User: The target is a ParB-like nuclease domain-containing protein from Bradyrhizobium, possibly a single domain of it: MVTVEQIKEKLPKWPDMVIEEWLLYFANDIGWPPAEPFGTDRWGGILGNRPLSWWAEVEWKQEKVDCDRTLLTDVTQQRIAAVSDPIYANTASDVEKGQYRRPFQHILEKGAFANPALAMRDGNTLHFVDGHHRLAALTDLREKAPGVLFEKPGRQRPSAEQMVWIGTHAKGELPS

The starting design is a 63-residue minibinder: MIFYFYKKKMTRKEVIEFFDKLMEEAKKNKENYEYYKKQKKEILESIPEDDEDPVSIIFEVPE

The two are predicted to dock like this:
Amino acid sequence: MVTVEQIKEKLPKWPDMVIEEWLLYFANDIGWPPAEPFGTDRWGGILGNRPLSWWAEVEWKQEKVDCDRTLLTDVTQQRIAAVSDPIYANTASDVEKGQYRRPFQHILEKGAFANPALAMRDGNTLHFVDGHHRLAALTDLREKAPGVLFEKPGRQRPSAEQMVWIGTHAKGELPS
Amino acid sequence: MIFYFYKKKMTRKEVIEFFDKLMEEAKKNKENYEYYKKQKKEILESIPEDDEDPVSIIFEVPE
């Protein structure tokens, strides 16, 4: 069983919460540490093709930031468009439907992400590395949902400003 | 009655037909009728009148 402490040996400056929210599940599901260079497992995609030594130079701060779609990198915009489709579809698995549907319902009711997503700042834009389903749900609620949906009790239209763990790499670089 | 959120790709014409059918079925339930009517109106306002391609829409209706 992989622990937060074992992950921190490779990422000593990372907040425990970032490790717990992002890497801990994958480390236990796939194995820890990721191969260098990446093998055929999911680590390459999860870590944006950057080795742990690169990630060790990322500093995280929790900030309230504008997550409007126009302030996202092109890659992030493409990724949320790809994961926003199946609130309801016969071809989507129950897990895939839940990955979008639960954040959608939570944001509709609370106006905010249940937990901060993870993004790296790139000038005036954000490059998200985790939380694409909640970001897609936020974007859909802000841009596509009919206003009348928000008129029911216990619902609210969310703002673009959300709590996000903002990562900054020492050399200003991004993952893919 | 349980309402579900849906996200589907539909043409403007399909949206009209879908909501018109729901509204007809709900004609004796004023609250539901008005809810479907408002959704129809707001969805169609987001689709240019000359756009014949399917677009991604979000709505809340019973199964």

Where does it sit?

Model: On a mostly helical surface, where the target's Y88, F104 and L149 offer hydrophobic contact near its charged D140, K152 and R155. The binder's two strands cover this patch, and its second helix meets the target's P146 to V148. All structures and binding effects here are computed, not measured, and may be mistaken.

User: What do Y6F and I43E do to the binder?

Model: This candidate is predicted to bind far worse. Originally, Y6 on the first strand touches the target's Y88, and I43 on the second helix touches its P146. Putting a charge against proline may be costly, but no reliable pose emerges to show it. The starting design remains the template.

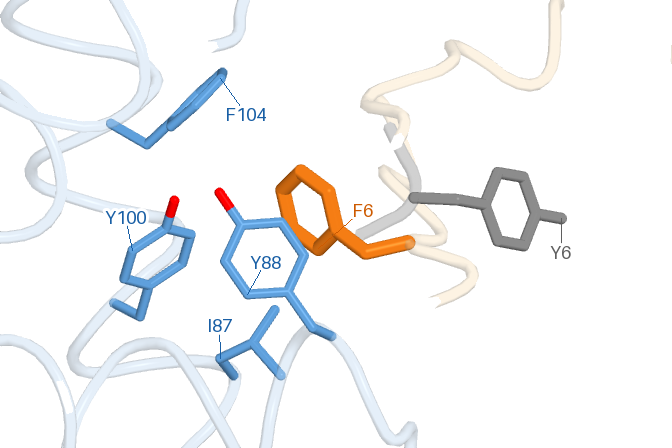
Y6F near target I87, Y88, Y100 and F104, with the old side chain gray, the new one orange and target residues blue. In every panel, a dashed line is a polar contact in that particular model; the text follows the consensus of the predictions, so the two can differ.

User: How about K8W with I58V?

Model: They are expected to hurt, so neither stays. Tryptophan only grazes the target's Y88, where lysine rested. On the second strand, valine reaches Y88 but loses the target's F104 and D140, perhaps filling that space less well.

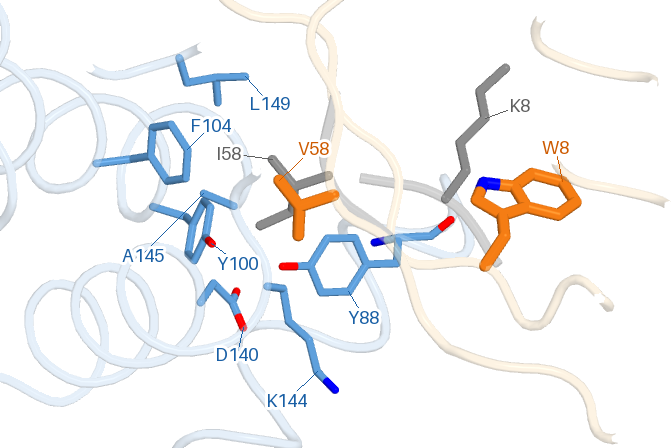
I58V and K8W with target Y88, F104, D140, K144 and A145.

User: And K41E with I57V?

Model: This candidate comes out ahead in the prediction and becomes the template. Neither position, on the second helix and second strand respectively, touches the target steadily before or after. Binder E60 gains contact with target L149, but the cause of the improvement is unclear.

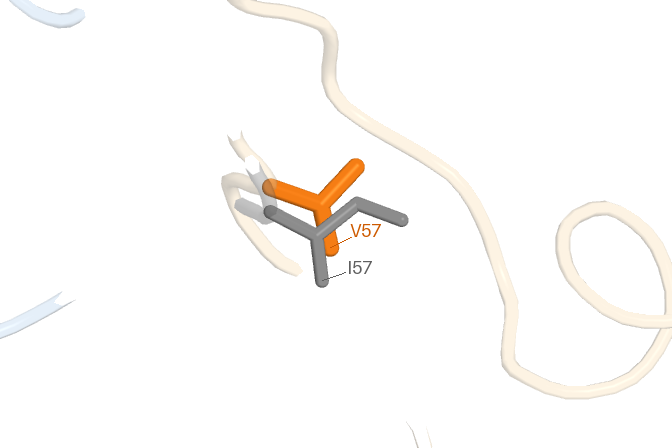
I57V, with no target residue close enough to draw.

User: What about F3H and I58M?

Model: Predicted binding is worse, and the template stands. First-strand F3 brushes the target's K152, whereas histidine makes no lasting contact. Methionine keeps isoleucine's target partners, F104, D140, K144 and A145, so the contacts explain little.

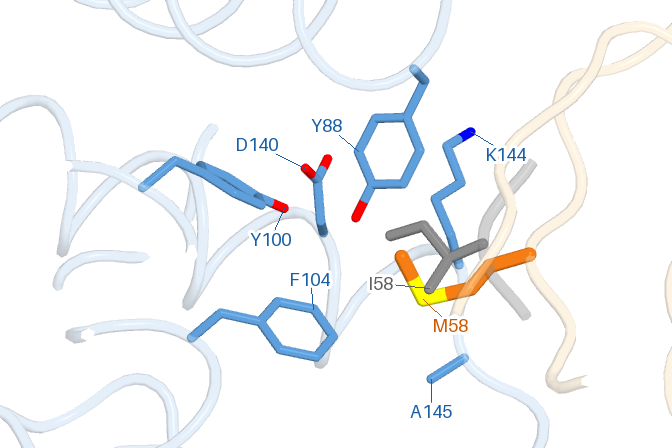
I58M among target F104, D140, K144 and A145.

User: K7E together with Q39M?

Model: The pair is expected to hurt greatly and is dropped. Binder K7 hydrogen-bonds to target S84 and forms a salt bridge with D140. Glutamate loses both and pairs with the target's R101, suggesting that an acid fits poorly near D140. On the second helix, methionine trades target L149 for P146, which may also matter.

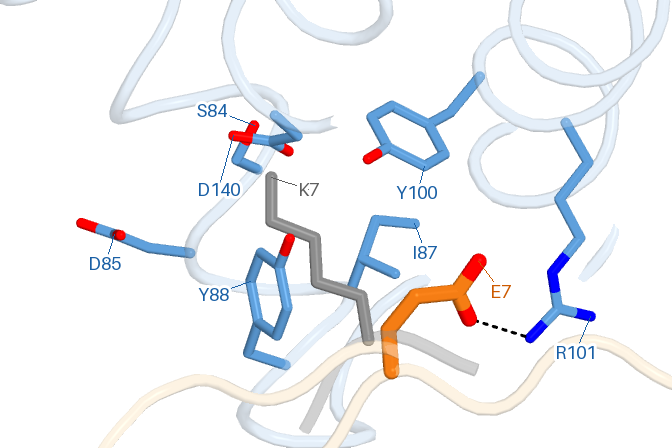
K7E with target S84, Y100, R101 and D140.

User: What happens with Y35I and E42P?

Model: The candidate falls far behind in the prediction, with no dependable pose. In the template, which stays, Y35 lies against target V148 and K152, while E42 hydrogen-bonds to the target backbone at G147 and V148. Proline cannot reproduce those bonds and may distort the second helix.

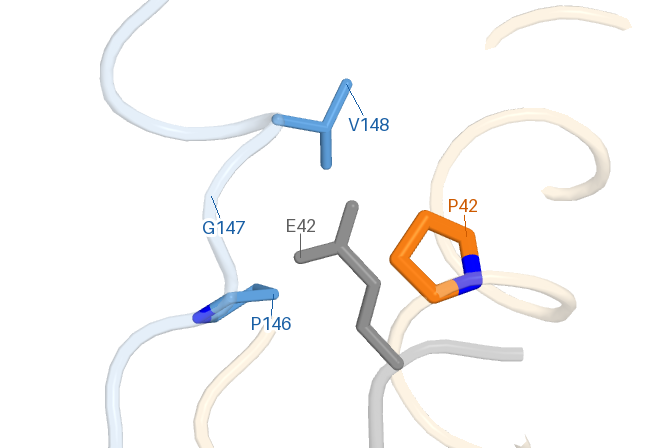
E42P beside target P146, G147 and V148.

User: F5V with Q39H?

Model: They are predicted to make binding much worse and are not kept. First-strand F5 nestles among target F104, L108, L149 and R155, and binder Q39 meets V148 and L149. Valine may be too small here, but the candidate's placement is uncertain, and histidine could be responsible.

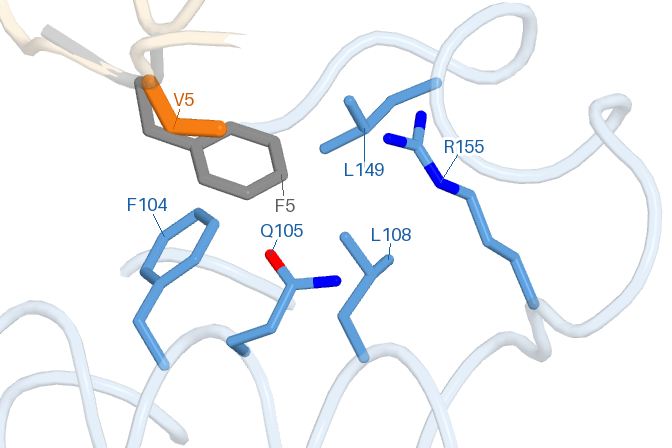
F5V with target F104, L108, L149 and R155.

User: How do K21E and S46T fare?

Model: They come out far behind in the prediction, leaving the template unchanged. Neither helical position has a stable target contact, before or after. Elsewhere, binder K7 loses its salt bridge to target D140, I58 leaves target A145, and E60 leaves target L149. Any effect appears indirect.

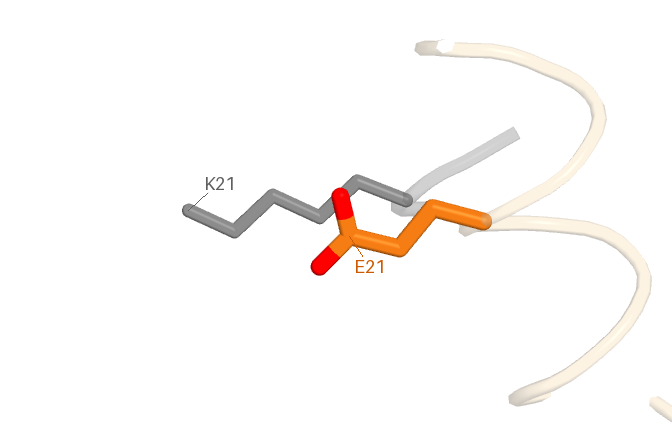
K21E, with no target residue near enough to show.

User: And F5Q with K8W?

Model: This candidate is predicted to bind far worse and is set aside. It cannot be placed reliably. Binder K8 has no steady partner in this template, so polar glutamine facing the target's hydrophobic F104 is a plausible cause, though tryptophan may contribute.

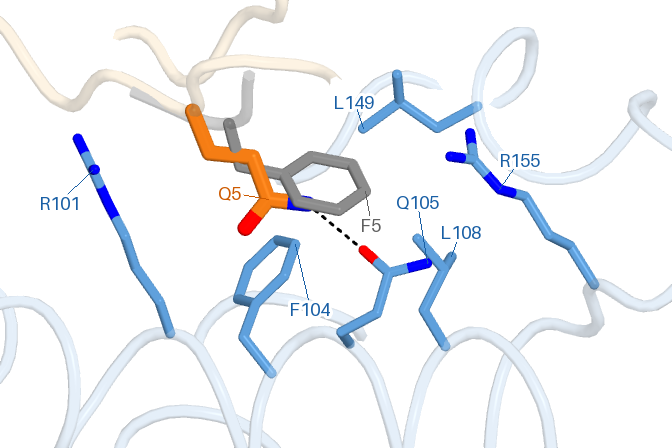
F5Q near target F104, L108, L149 and R155.

User: What about K9Y and E42I?

Model: Together they are expected to hurt badly, so the template holds. Unlike lysine, first-strand Y9 engages the target, hydrogen-bonding to D85, touching Y88 and A89, and bonding backbone to backbone with Y88. Isoleucine, however, loses glutamate's hydrogen bonds to target G147 and V148, which may outweigh those gains.

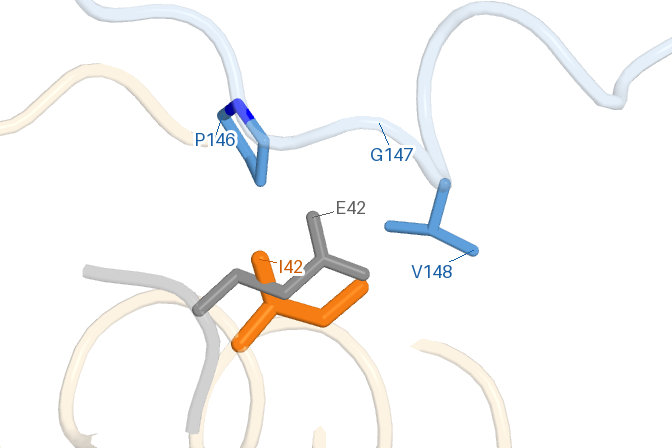
E42I with target P146, G147 and V148.

User: Suppose K9Y comes with F5I?

Model: That candidate is predicted to bind better and is the new template. Y9 again engages target D85, Y88 and A89, now with binder E42 intact. I5 retains only F104 among phenylalanine's target partners, but remains hydrophobic and is larger than valine. Tyrosine's added contacts may explain the gain, although neither substitution is tested alone.

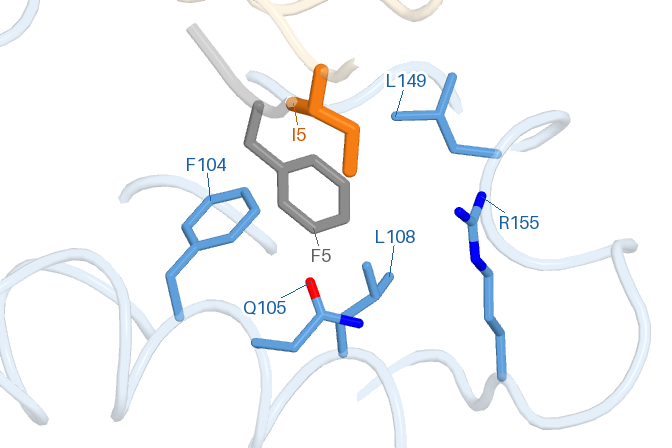
F5I beside target F104, L108, L149 and R155.

User: Y9M plus I58F?

Model: The prediction puts this pair far behind, and both are discarded. Methionine loses tyrosine's hold on target D85, Y88 and A89. Phenylalanine keeps target F104, D140 and A145 but gives up Y88 and K144, so its ring may fit less well than isoleucine.

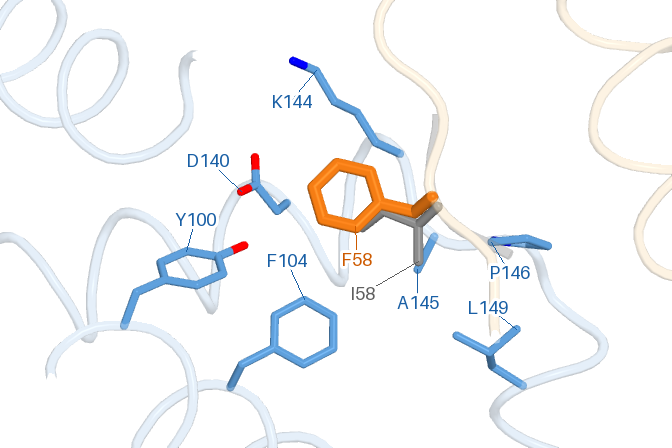
I58F among target F104, D140, K144 and A145.

User: What do V57A and E60R do?

Model: They are expected to hurt severely, and no trustworthy pose results. Binder V57 only skims target Y88, but second-strand E60 forms salt bridges with target K152 and R155. Arginine would probably turn that attraction into repulsion. The template stays.

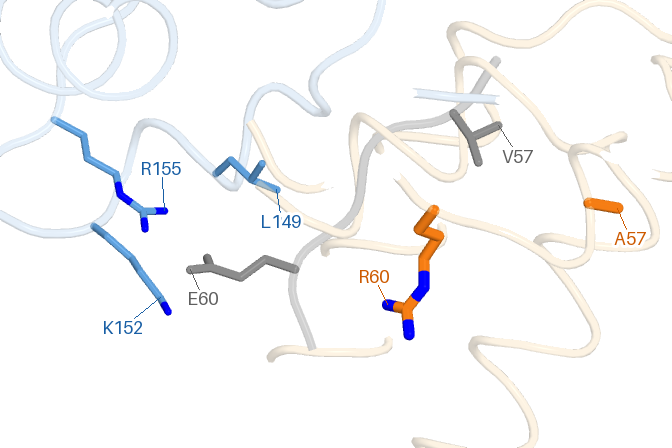
E60R and V57A laid onto the template's pose, with target L149, K152 and R155.

User: And Y35F with E60Q?

Model: Predicted binding is far worse, so neither carries forward. Phenylalanine removes a hydroxyl near target V148 and K152, while glutamine removes the charge facing K152 and R155. Lost salt bridges would fit both candidates that alter E60, though there is no reliable pose to confirm this.

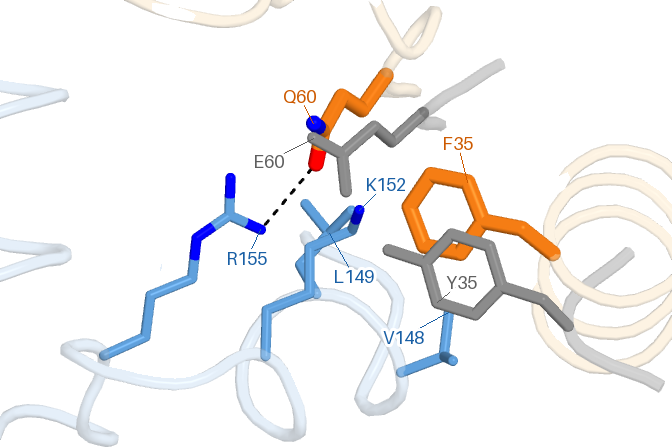
Y35F and E60Q with target V148, L149, K152 and R155.

User: How about Y9K and E42K?

Model: This candidate comes out far behind in the prediction and is dropped. K9 keeps the backbone bond to target Y88 but loses D85 and A89. K42 still touches target P146 but loses the bonds to G147 and V148, probably because lysine's side chain cannot accept hydrogen bonds from backbone amides.

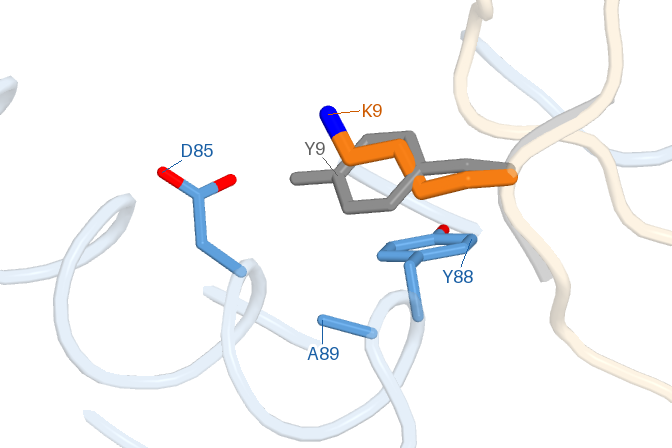
Y9K beside target D85, Y88 and A89.

User: K7M with E52K?

Model: These are expected to help, and both join the template. By this stage binder K7 has no salt bridge and lies against target I87, Y88, Y100 and F104. Methionine keeps those neighbors, and an uncharged chain plausibly suits them better. Position 52, in a binder loop, makes no steady contact either way, but could still contribute.

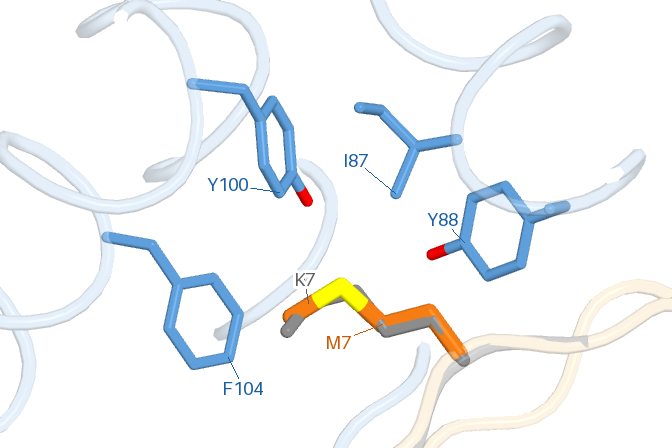
K7M among target I87, Y88, Y100 and F104.

User: Which design is best overall?

Model: The one carrying F5I, K7M, K9Y, K41E, E52K and I57V. It is predicted to bind far better than the start, with a confidently modelled interface. Its sequence is: MIFYIYMKYMTRKEVIEFFDKLMEEAKKNKENYEYYKKQKEEILESIPEDDKDPVSVIFEVPE

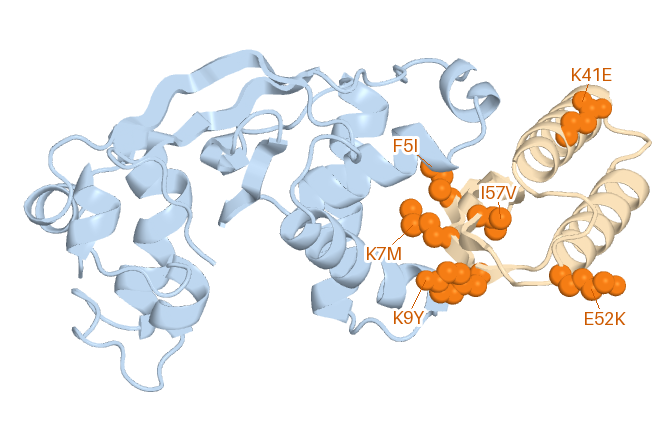
The final complex, with the target pale blue, the binder pale orange and side chains that differ from the start as orange spheres.

User: So what does this target want from a binder?

Model: The predictions favor a hydrophobic center, with binder I5, M7 and I58 around the target's F104, and binder Y9 adding a ring and hydrogen bonds at target D85, Y88 and A89. They also favor glutamates at binder position 42, for the target backbone at G147 and V148, and at 60, for its K152 and R155. Binder Y35, Q39 and I43 cover the target's stretch from P146 to K152.

They disfavor replacing either glutamate, adding an acid at binder position 7 or 43, putting valine or glutamine at 5, or swapping I58 for valine, methionine or phenylalanine. Because every candidate pairs two substitutions, each of these preferences is an inference.